Biochemist: The target is Cse2/CasB, a type I-E CRISPR-associated protein from Clostridium sp., and the sequence shown may be only one domain of it: MNTESNKPSVYDTMAGILAHMNGPQEKKNIAGHLAAIRNSIGKGYENTAEVWPIIFPLMPAEYLGNGAMTYEEKALLVTLQLYAIGQQGSNKTQGDRSRNFGSSLRNIRGIESAALDRRFNTMLTATTFEEFAYHLRQIFKLAKSKNTFSVNFPALAEDLFWYQKDKDKMVCLRWAREYYRPSLKKDTVSSDE
The starting binder is an 87-residue minibinder: RSALAEAYAELRRFVEERLGGDEEEAREVAADLAAAYQAWRRAASSRDSSYDDDDDGDSSSSSSFSEAARQLRNAFRRFWRYWKRNQ

In silico complex, binder last:
């Protein structure tokens, strides 16, 4: 849907936010900012006042609402919460250029993947964005411990924006396609010459 | 003094200075933000719970913290919307 042709894309906005947060001028502030963002998880939007001086300066004016949180604000906040979880501790979650979050999870999906599959499928059955985001955060925490886990955060933010607008759940279908995509390495011909 | 209180105070001062000082709307927007922050701080200091209610803030007096938080959020949004549209 392109009815907002003059708005910056959520993809580009998220990329710019991460570039800003990782810039040299923010280096001494980043740990405190990420902690405040993590502390906003699970509190509802009215109890997230500590993040507003951090996130609203980084958003285009067109994203800023007058009442309830806008789809853009919610997408960026949830994506930043995931980023902050990923930066906690010594094993920092790396950014990448993956197609979507389904791809990110596919890369950590082992042969015995029943627990991850159940969590993924449960997330896709969510009926509200807040329920979807809850399951997404739980999966992210599990995935973060894997060395091969990396995330295209700009694409994730864009997908969370469209998830809220897209009643047909096309984001979920695109994530599932990547997550369950057959492996070409399973068709190995190592016994062939 | 919390890192949040420092961020609010520093942000308000820097943005007031950078909006050129003589803009009446800029001063009004910054003053509204400062007032909303002080109201929120008072409401937050009197609250025992860190849990949020999903109410939209028009249901009961027990949601006075939620109302202060919504007003602060809107004051921040108004401020940054004004700032970015006047760059």
């Amino acid at each position: 849907m392109n009815t907002e042709s003059n708005k910056p894309s959520v993809y580009d906005t998220m990329a710019g936010i991460l570039a800003h947060m990782n810039g040299p001028q923010e280096k001494k502030n980043i740990a405190g900012h990420l902690a405040a963002i993590r502390n906003s998880i699970g509190k509802g939007y009215e109890n997230t006042a500590e993040v507003w001086p951090i996130i609203f300066p980084l958003m285009p004016a067109e994203y800023l609402g007058n009442g309830a949180m806008t789809y853009e604000e919610k997408a960026l906040l949830v994506t930043l919460q995931l980023y902050a979880i990923g930066q906690q501790g010594s094993n920092k979650t790396q950014g990448d250029r993956s197609r979507n979050f389904g791809s990110s999870l596919r890369n950590i999906r082992g042969i015995e993947s029943a627990a991850l599959d159940r969590r993924f499928n449960t997330m896709l059955t969510a009926t509200t964005f807040e329920e979807f985001a809850y399951h997404l955060r739980q999966i992210f925490k599990l995935a973060k411990s894997k060395n091969t886990f990396s995330v295209n955060f700009p694409a994730l933010a864009e997908d969370l924006f469209w998830y809220q607008k897209d009643k047909d759940k096309m984001v979920c279908l695109r994530w599932a396609r990547e997550y369950y995509r057959p492996s070409l390495k399973k068709d190995t011909v190592s016994s062939d010459e | 003094r919390s890192a949040l209180a420092e961020a609010y105070a520093e942000l308000r001062r820097f943005v007031e200075e950078r909006l050129g000082g003589d803009e009446e709307e800029a001063r009004e927007v910054a003053a509204d933000l400062a007032a909303a922050y002080q109201a929120w701080r008072r409401a937050a200091s009197s609250r025992d719970s860190s849990y949020d209610d999903d109410d939209d803030g028009d249901s009961s007096s027990s949601s006075s913290f939620s109302e202060a938080a919504r007003q602060l959020r809107n004051a921040f949004r108004r401020f940054w919307r004004y700032w970015k549209r006047n760059q």
Where do they meet?

Structural biologist: Mostly on target helices carrying A49, E50, W52, P53, F56, P57 and A61, with E73 further along. The loops around them add Y45 to N47 and M59, then L64 to T70. The binder's helix 3 covers most of this. Its R73, F76, R77 and W80 lie against W52 and F56 or their neighbours, while R81 and K84 reach backbone at L64, G65, P57 and M59. Helix 1 meets A49, E50 and P53 through L4, and helix 2 adds W40 and R47. Structures and outcomes alike are computed, not measured: each verdict on binding is a prediction drawn from a modelled interface.

Biochemist: The first round makes two substitutions, R47Q on helix 2 and K84M near the end of helix 3. What happens?

Structural biologist: R47Q/K84M is predicted to be deleterious, so the starting design remains the incumbent. R47 hydrogen-bonds to target N47, and Q47 holds nothing steadily. K84 hydrogen-bonds to the backbone of P57 and M59; M84 keeps only contacts with P60 and A61. The likely reason is lost polar contacts, since methionine's side chain cannot replace lysine's charged group. The two losses can't be weighed separately.

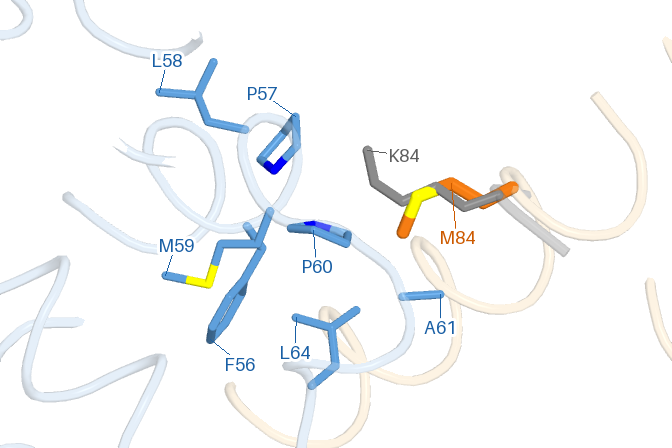
K84M beside target residues F56, P57, M59, P60 and A61, with the old side chain gray, the new one orange and the target's residues blue. In every panel, a dashed line is a polar contact in that particular model; the discussion ignores those that don't recur across predictions.

Biochemist: Next come L4T on helix 1 and W40Y on helix 2. Both residues touch A49.

Structural biologist: L4T/W40Y is predicted to be neutral, and it is not carried forward. T4 gives up A49 and P53 but gains a hydrogen bond to the backbone of E50. Y40 still rests on A49. Perhaps the new polar contact offsets the lost greasy ones, while tyrosine stays aromatic like tryptophan.

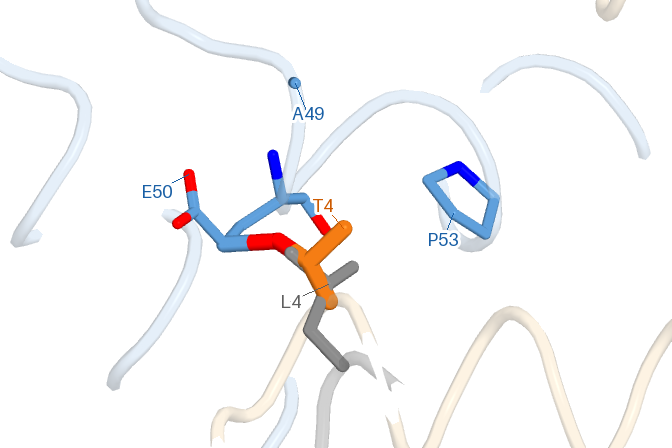
L4T beside target residues A49, E50 and P53.

Biochemist: Now three together: D55K in a loop, plus R73P and R77E in the middle of helix 3.

Structural biologist: The modelled interaction gets far weaker, and the incumbent stands. R73 lies along W52, F56 and M69 and hydrogen-bonds to the backbone of G67. R77 bonds to the backbone of G65, G67 and A68 and forms a salt bridge with E73. The variant's placement is too uncertain to read new contacts. Still, proline tends to disrupt helices, and E77 would put a negative charge where R77 meets the negative E73. D55 has no steady contact to lose, but the three aren't separated.

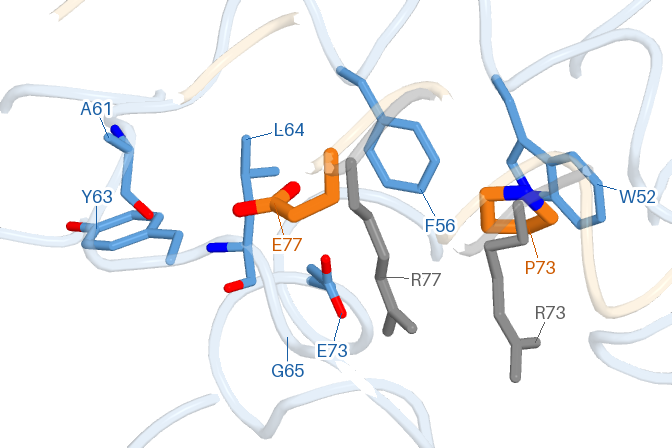
R77E and R73P, with the variant laid onto the earlier design's pose, near target residues W52, F56, L64, G65 and E73.

Biochemist: R73 comes up again, this time as R73K, joined by F76M one turn along.

Structural biologist: That pair is predicted to be neutral, so neither substitution is kept. K73 holds W52, F56 and the backbone of G67, loses M69 and gains a salt bridge with E46. M76 touches the same W52, P53 and F56 as F76 did. A plausible reading is that charge is conserved at 73 and a large hydrophobic side chain at 76.

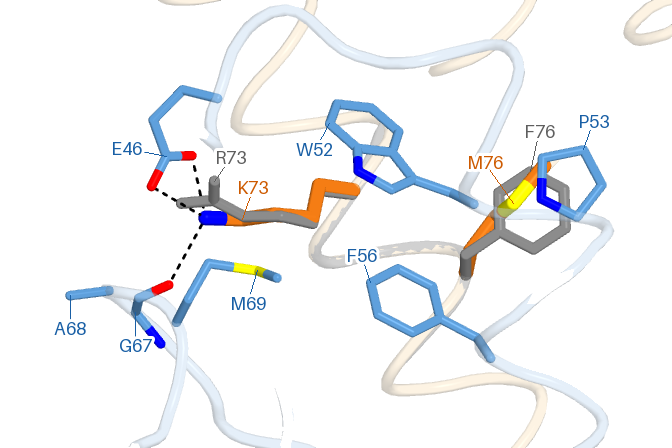
R73K and F76M near target residues E46, W52, P53, F56, G67 and M69.

Biochemist: What about S50E, at helix 2, with R85G near the binder's C-terminus?

Structural biologist: No real change: S50E/R85G is predicted to be neutral, and the incumbent stays. None of the four side chains, old or new, has a steady contact with the target, which fits the flat result.

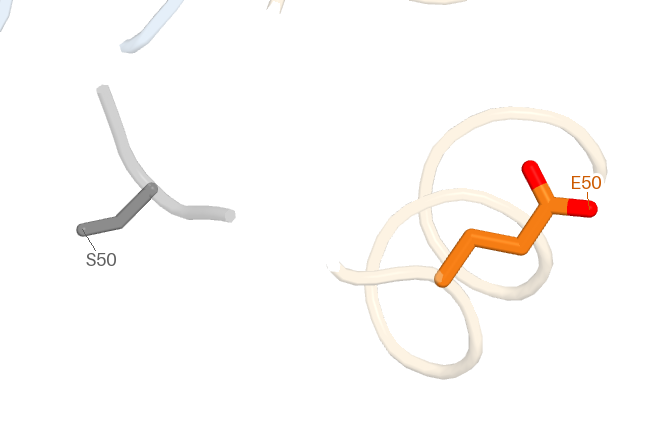
S50E, with the old binder laid onto the new pose; no target residue is close enough to be drawn.

Biochemist: The next round pairs F65Y, at the start of helix 3, with R73H.

Structural biologist: This one is predicted to be strongly deleterious and is dropped. F65 makes only marginal contact with E46 and N47, and Y65 only with N47. H73 still meets W52 and F56 and adds Y45, but loses M69 and the hydrogen bond to the backbone of G67. K84 also loses P60. Histidine is shorter than arginine and often uncharged, which may explain the lost reach, though F65Y can't be ruled out as a contributor.

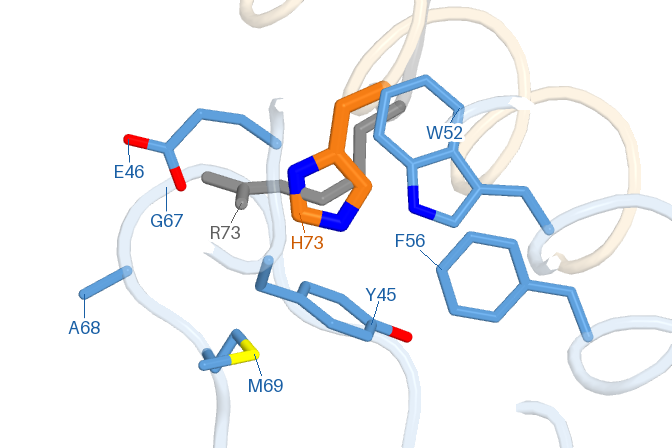
R73H near target residues Y45, E46, W52, F56, G67 and M69.

Biochemist: Three more: L4V on helix 1, D55S in the loop, and R70N on helix 3, where R70 pairs with E46.

Structural biologist: L4V/D55S/R70N is predicted to be beneficial and becomes the incumbent. V4 loses P53 but keeps A49 and E50, and its own backbone now hydrogen-bonds to E50. N70 loses R70's salt bridge with E46, while F65 moves onto E46. D55S changes no steady contact. The contacts are mixed and don't show which substitution helps; they suggest only that the R70 salt bridge is dispensable in this combination.

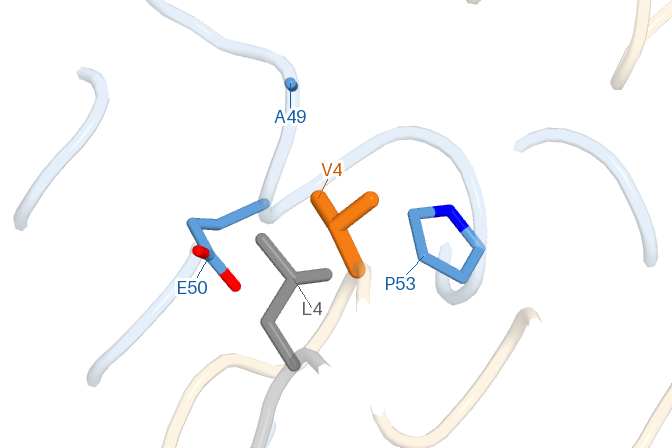
L4V, with the old binder laid onto the new pose, near target residues A49, E50 and P53.

Biochemist: On that design, A3I extends a small side chain on helix 1, and Y51R changes a loop residue.

Structural biologist: The modelled interaction gets stronger again, and A3I/Y51R is carried forward. A3 touches only E50. I3 reaches P53 and I54, and its backbone hydrogen-bonds to E50. Position 51 has no steady contact before or after. The larger hydrophobic surface at position 3 is the likelier source of the gain, but the pair isn't split.

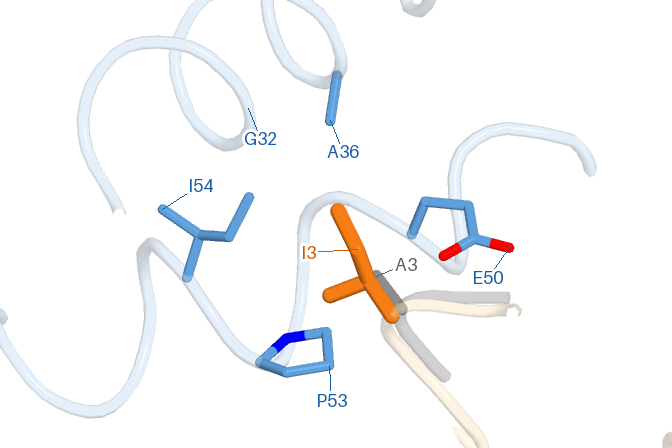
A3I near target residues G32, A36, E50, P53 and I54.

Biochemist: Then two lysines side by side on helix 3: F76K and R77K.

Structural biologist: F76K/R77K is predicted to be strongly deleterious, and the incumbent holds. F76 sits against W52, P53 and F56; R77 has its backbone hydrogen bonds and the salt bridge with E73. No trustworthy placement emerges for the variant, so its contacts can't be compared. K76 would bring charge to a greasy patch, a probable cost. K77 keeps the positive charge, so if it contributes, charge alone isn't enough there.

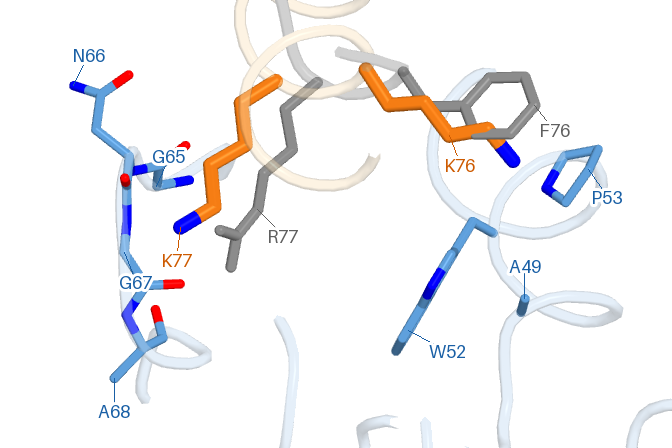
R77K and F76K, with the variant laid onto the earlier design's pose, near target residues W52, P53, G65, G67 and A68.

Biochemist: What do V4Y, W40L and F76I do together?

Structural biologist: They make the predicted binding much weaker, and none is kept. Y4 still touches A49 and E50 but loses its backbone hydrogen bond, and L40 hardly meets A49. I76 keeps F56 but not W52 or P53. I3 loses P53 and its bond to E50, and A69 shifts from E46 to W52. Isoleucine is smaller than phenylalanine and not aromatic, which may account for the thinner contact at 76. The overall drop belongs to all three substitutions.

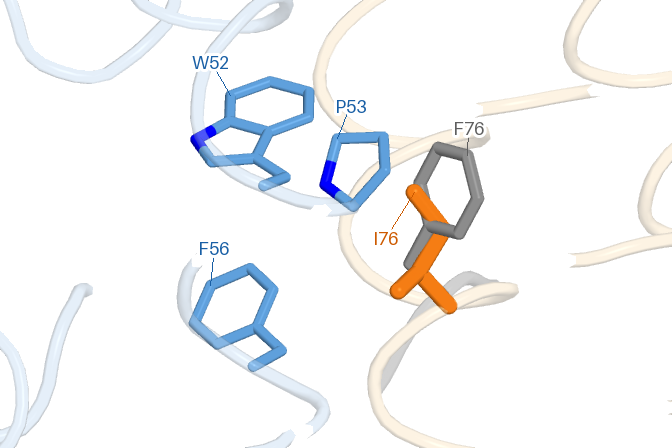
F76I near target residues W52, P53 and F56.

Biochemist: Two more on helix 3: A69L, next to E46, and R81H, where R81 bonds to N66 and to the backbone of L64 and G65.

Structural biologist: A69L/R81H is predicted to be strongly deleterious, so the incumbent is unchanged. The model doesn't place this variant reliably, leaving the new contacts unknown. Histidine's shorter side chain may not sustain R81's polar contacts, and a bulkier residue at 69 may also cost something. The round can't divide the blame.

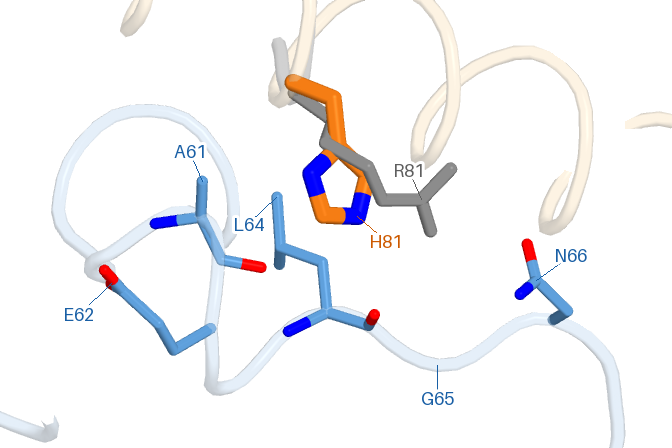
R81H, with the variant laid onto the earlier design's pose, near target residues A61, L64, G65 and N66.

Biochemist: Now a subtle swap, I3L, with V15L further along helix 1.

Structural biologist: I3L/V15L is predicted to be beneficial and becomes the incumbent. L3 keeps its backbone hydrogen bond to E50 and its contact with I54, but loses P53. Position 15 has no steady target contact either way. Elsewhere V4 loses its backbone bond to E50, F76 loses P53 and K84 loses M59. The listed contacts shrink, so they don't explain the improvement.

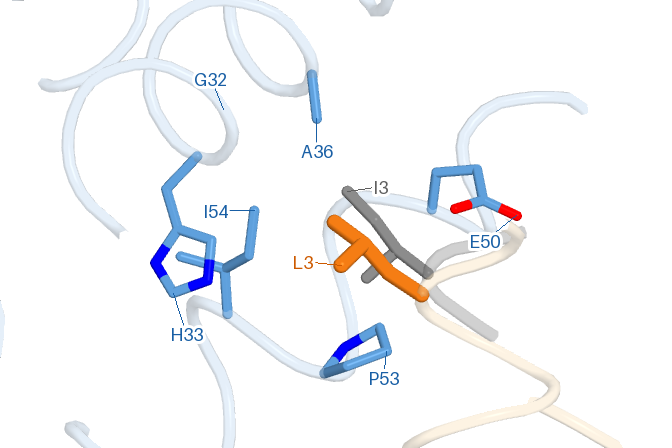
I3L near target residues H33, A36, E50, P53 and I54.

Biochemist: R77 is tested again as R77Q, alongside A44K on helix 2.

Structural biologist: The modelled interaction gets far weaker, and the pair is rejected. A44 has no steady contact, whereas R77 has F56, L64, G65, three backbone partners and E73. The variant's pose is too doubtful to show what replaces them. Glutamine is polar but uncharged, so it can't keep the salt bridge with E73. That makes R77Q the stronger suspect, without clearing A44K.

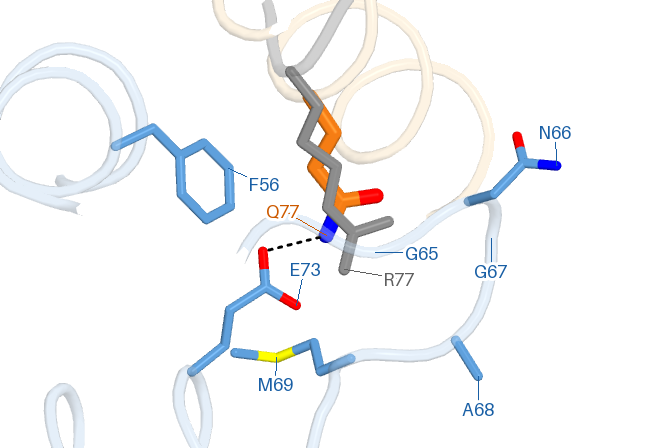
R77Q near target residues F56, G65, G67, A68 and E73.

Biochemist: And R77F, with L72Q, where L72 rests on W52?

Structural biologist: R77F/L72Q is predicted to be strongly deleterious too, and the incumbent remains. Again the pose can't be trusted in detail. Phenylalanine could offer hydrophobic surface but no charge for E73, while Q72 puts a polar group where leucine meets tryptophan. Either could hurt.

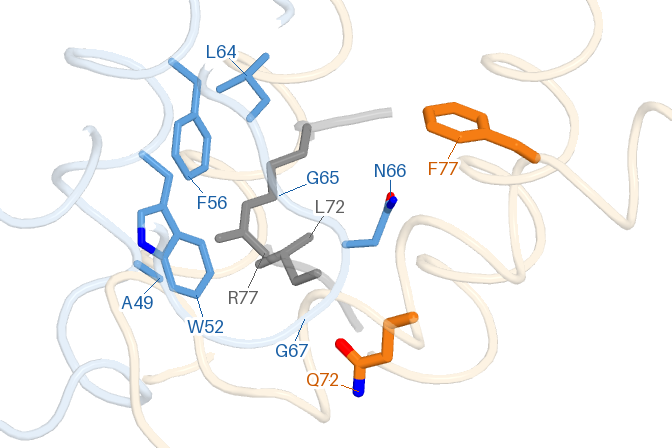
R77F and L72Q, with the variant laid onto the earlier design's pose, near target residues W52, F56, L64, G65 and G67.

Biochemist: The next trio is S2R at the N-terminus, with N74Q and W80V on helix 3.

Structural biologist: S2R/N74Q/W80V is predicted to be strongly deleterious, and nothing is carried forward. R2 loses S2's hydrogen bond to E50. Q74 keeps N74's contacts with N66, including the backbone bond. V80 still touches F56 and P57 and adds L64, but valine is much smaller than tryptophan and not aromatic, a possible cost. L3 also loses E50 and I54, and R81 loses A61. The round doesn't isolate a cause.

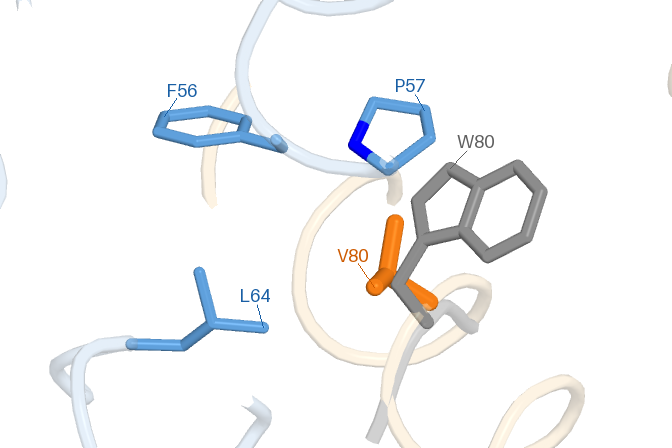
W80V near target residues F56, P57 and L64.

Biochemist: So which design finishes as the best?

Structural biologist: The one carrying A3L, L4V, V15L, Y51R, D55S and R70N relative to the start. Its predicted binding is far stronger than the starting design's, and its modelled interface is confident: RSLVAEAYAELRRFLEERLGGDEEEAREVAADLAAAYQAWRRAASSRDSSRDDDSDGDSSSSSSFSEAANQLRNAFRRFWRYWKRNQ

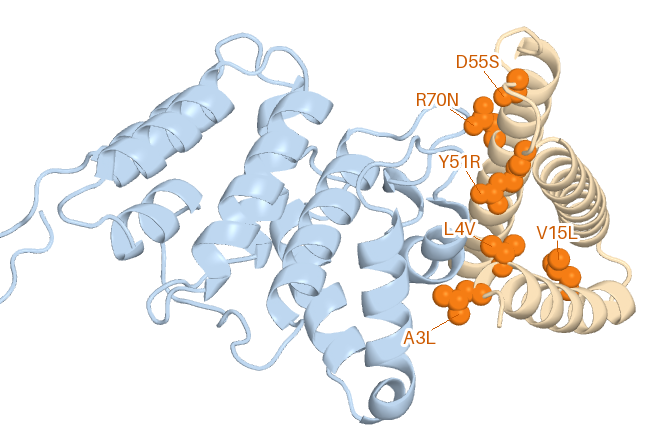
The whole final complex, target pale blue and binder pale orange, with side chains that differ from the start as orange spheres.

Biochemist: What does this target want from a binder?

Structural biologist: The predictions favor a helix 3 that combines aromatic and positively charged side chains. R77 is the clearest case: E, K, Q and F all appear in strongly deleterious rounds, though always with partners. Keep arginine there, facing E73 and the backbone of G65 to A68. At 73, lysine is tolerated alongside F76M, while histidine and proline appear in poor rounds.

At 76, keep a large hydrophobic side chain against W52 and F56. Phenylalanine and methionine suit it; lysine and isoleucine come with large losses. Keep W80 over F56 and P57, and R81 and K84 near the loop backbone, though their replacements were never tested alone.

On helix 1, leucine or isoleucine at 3 and valine at 4 appear in the improved designs, close to E50 and its neighbours. At 40, an aromatic residue against A49 looks the safer choice. R70's salt bridge with E46 seems expendable. Avoid trading the central arginines for short, neutral or negative side chains, or putting charge at 76. Most of these substitutions travelled in groups, so single changes would be the way to settle which ones matter.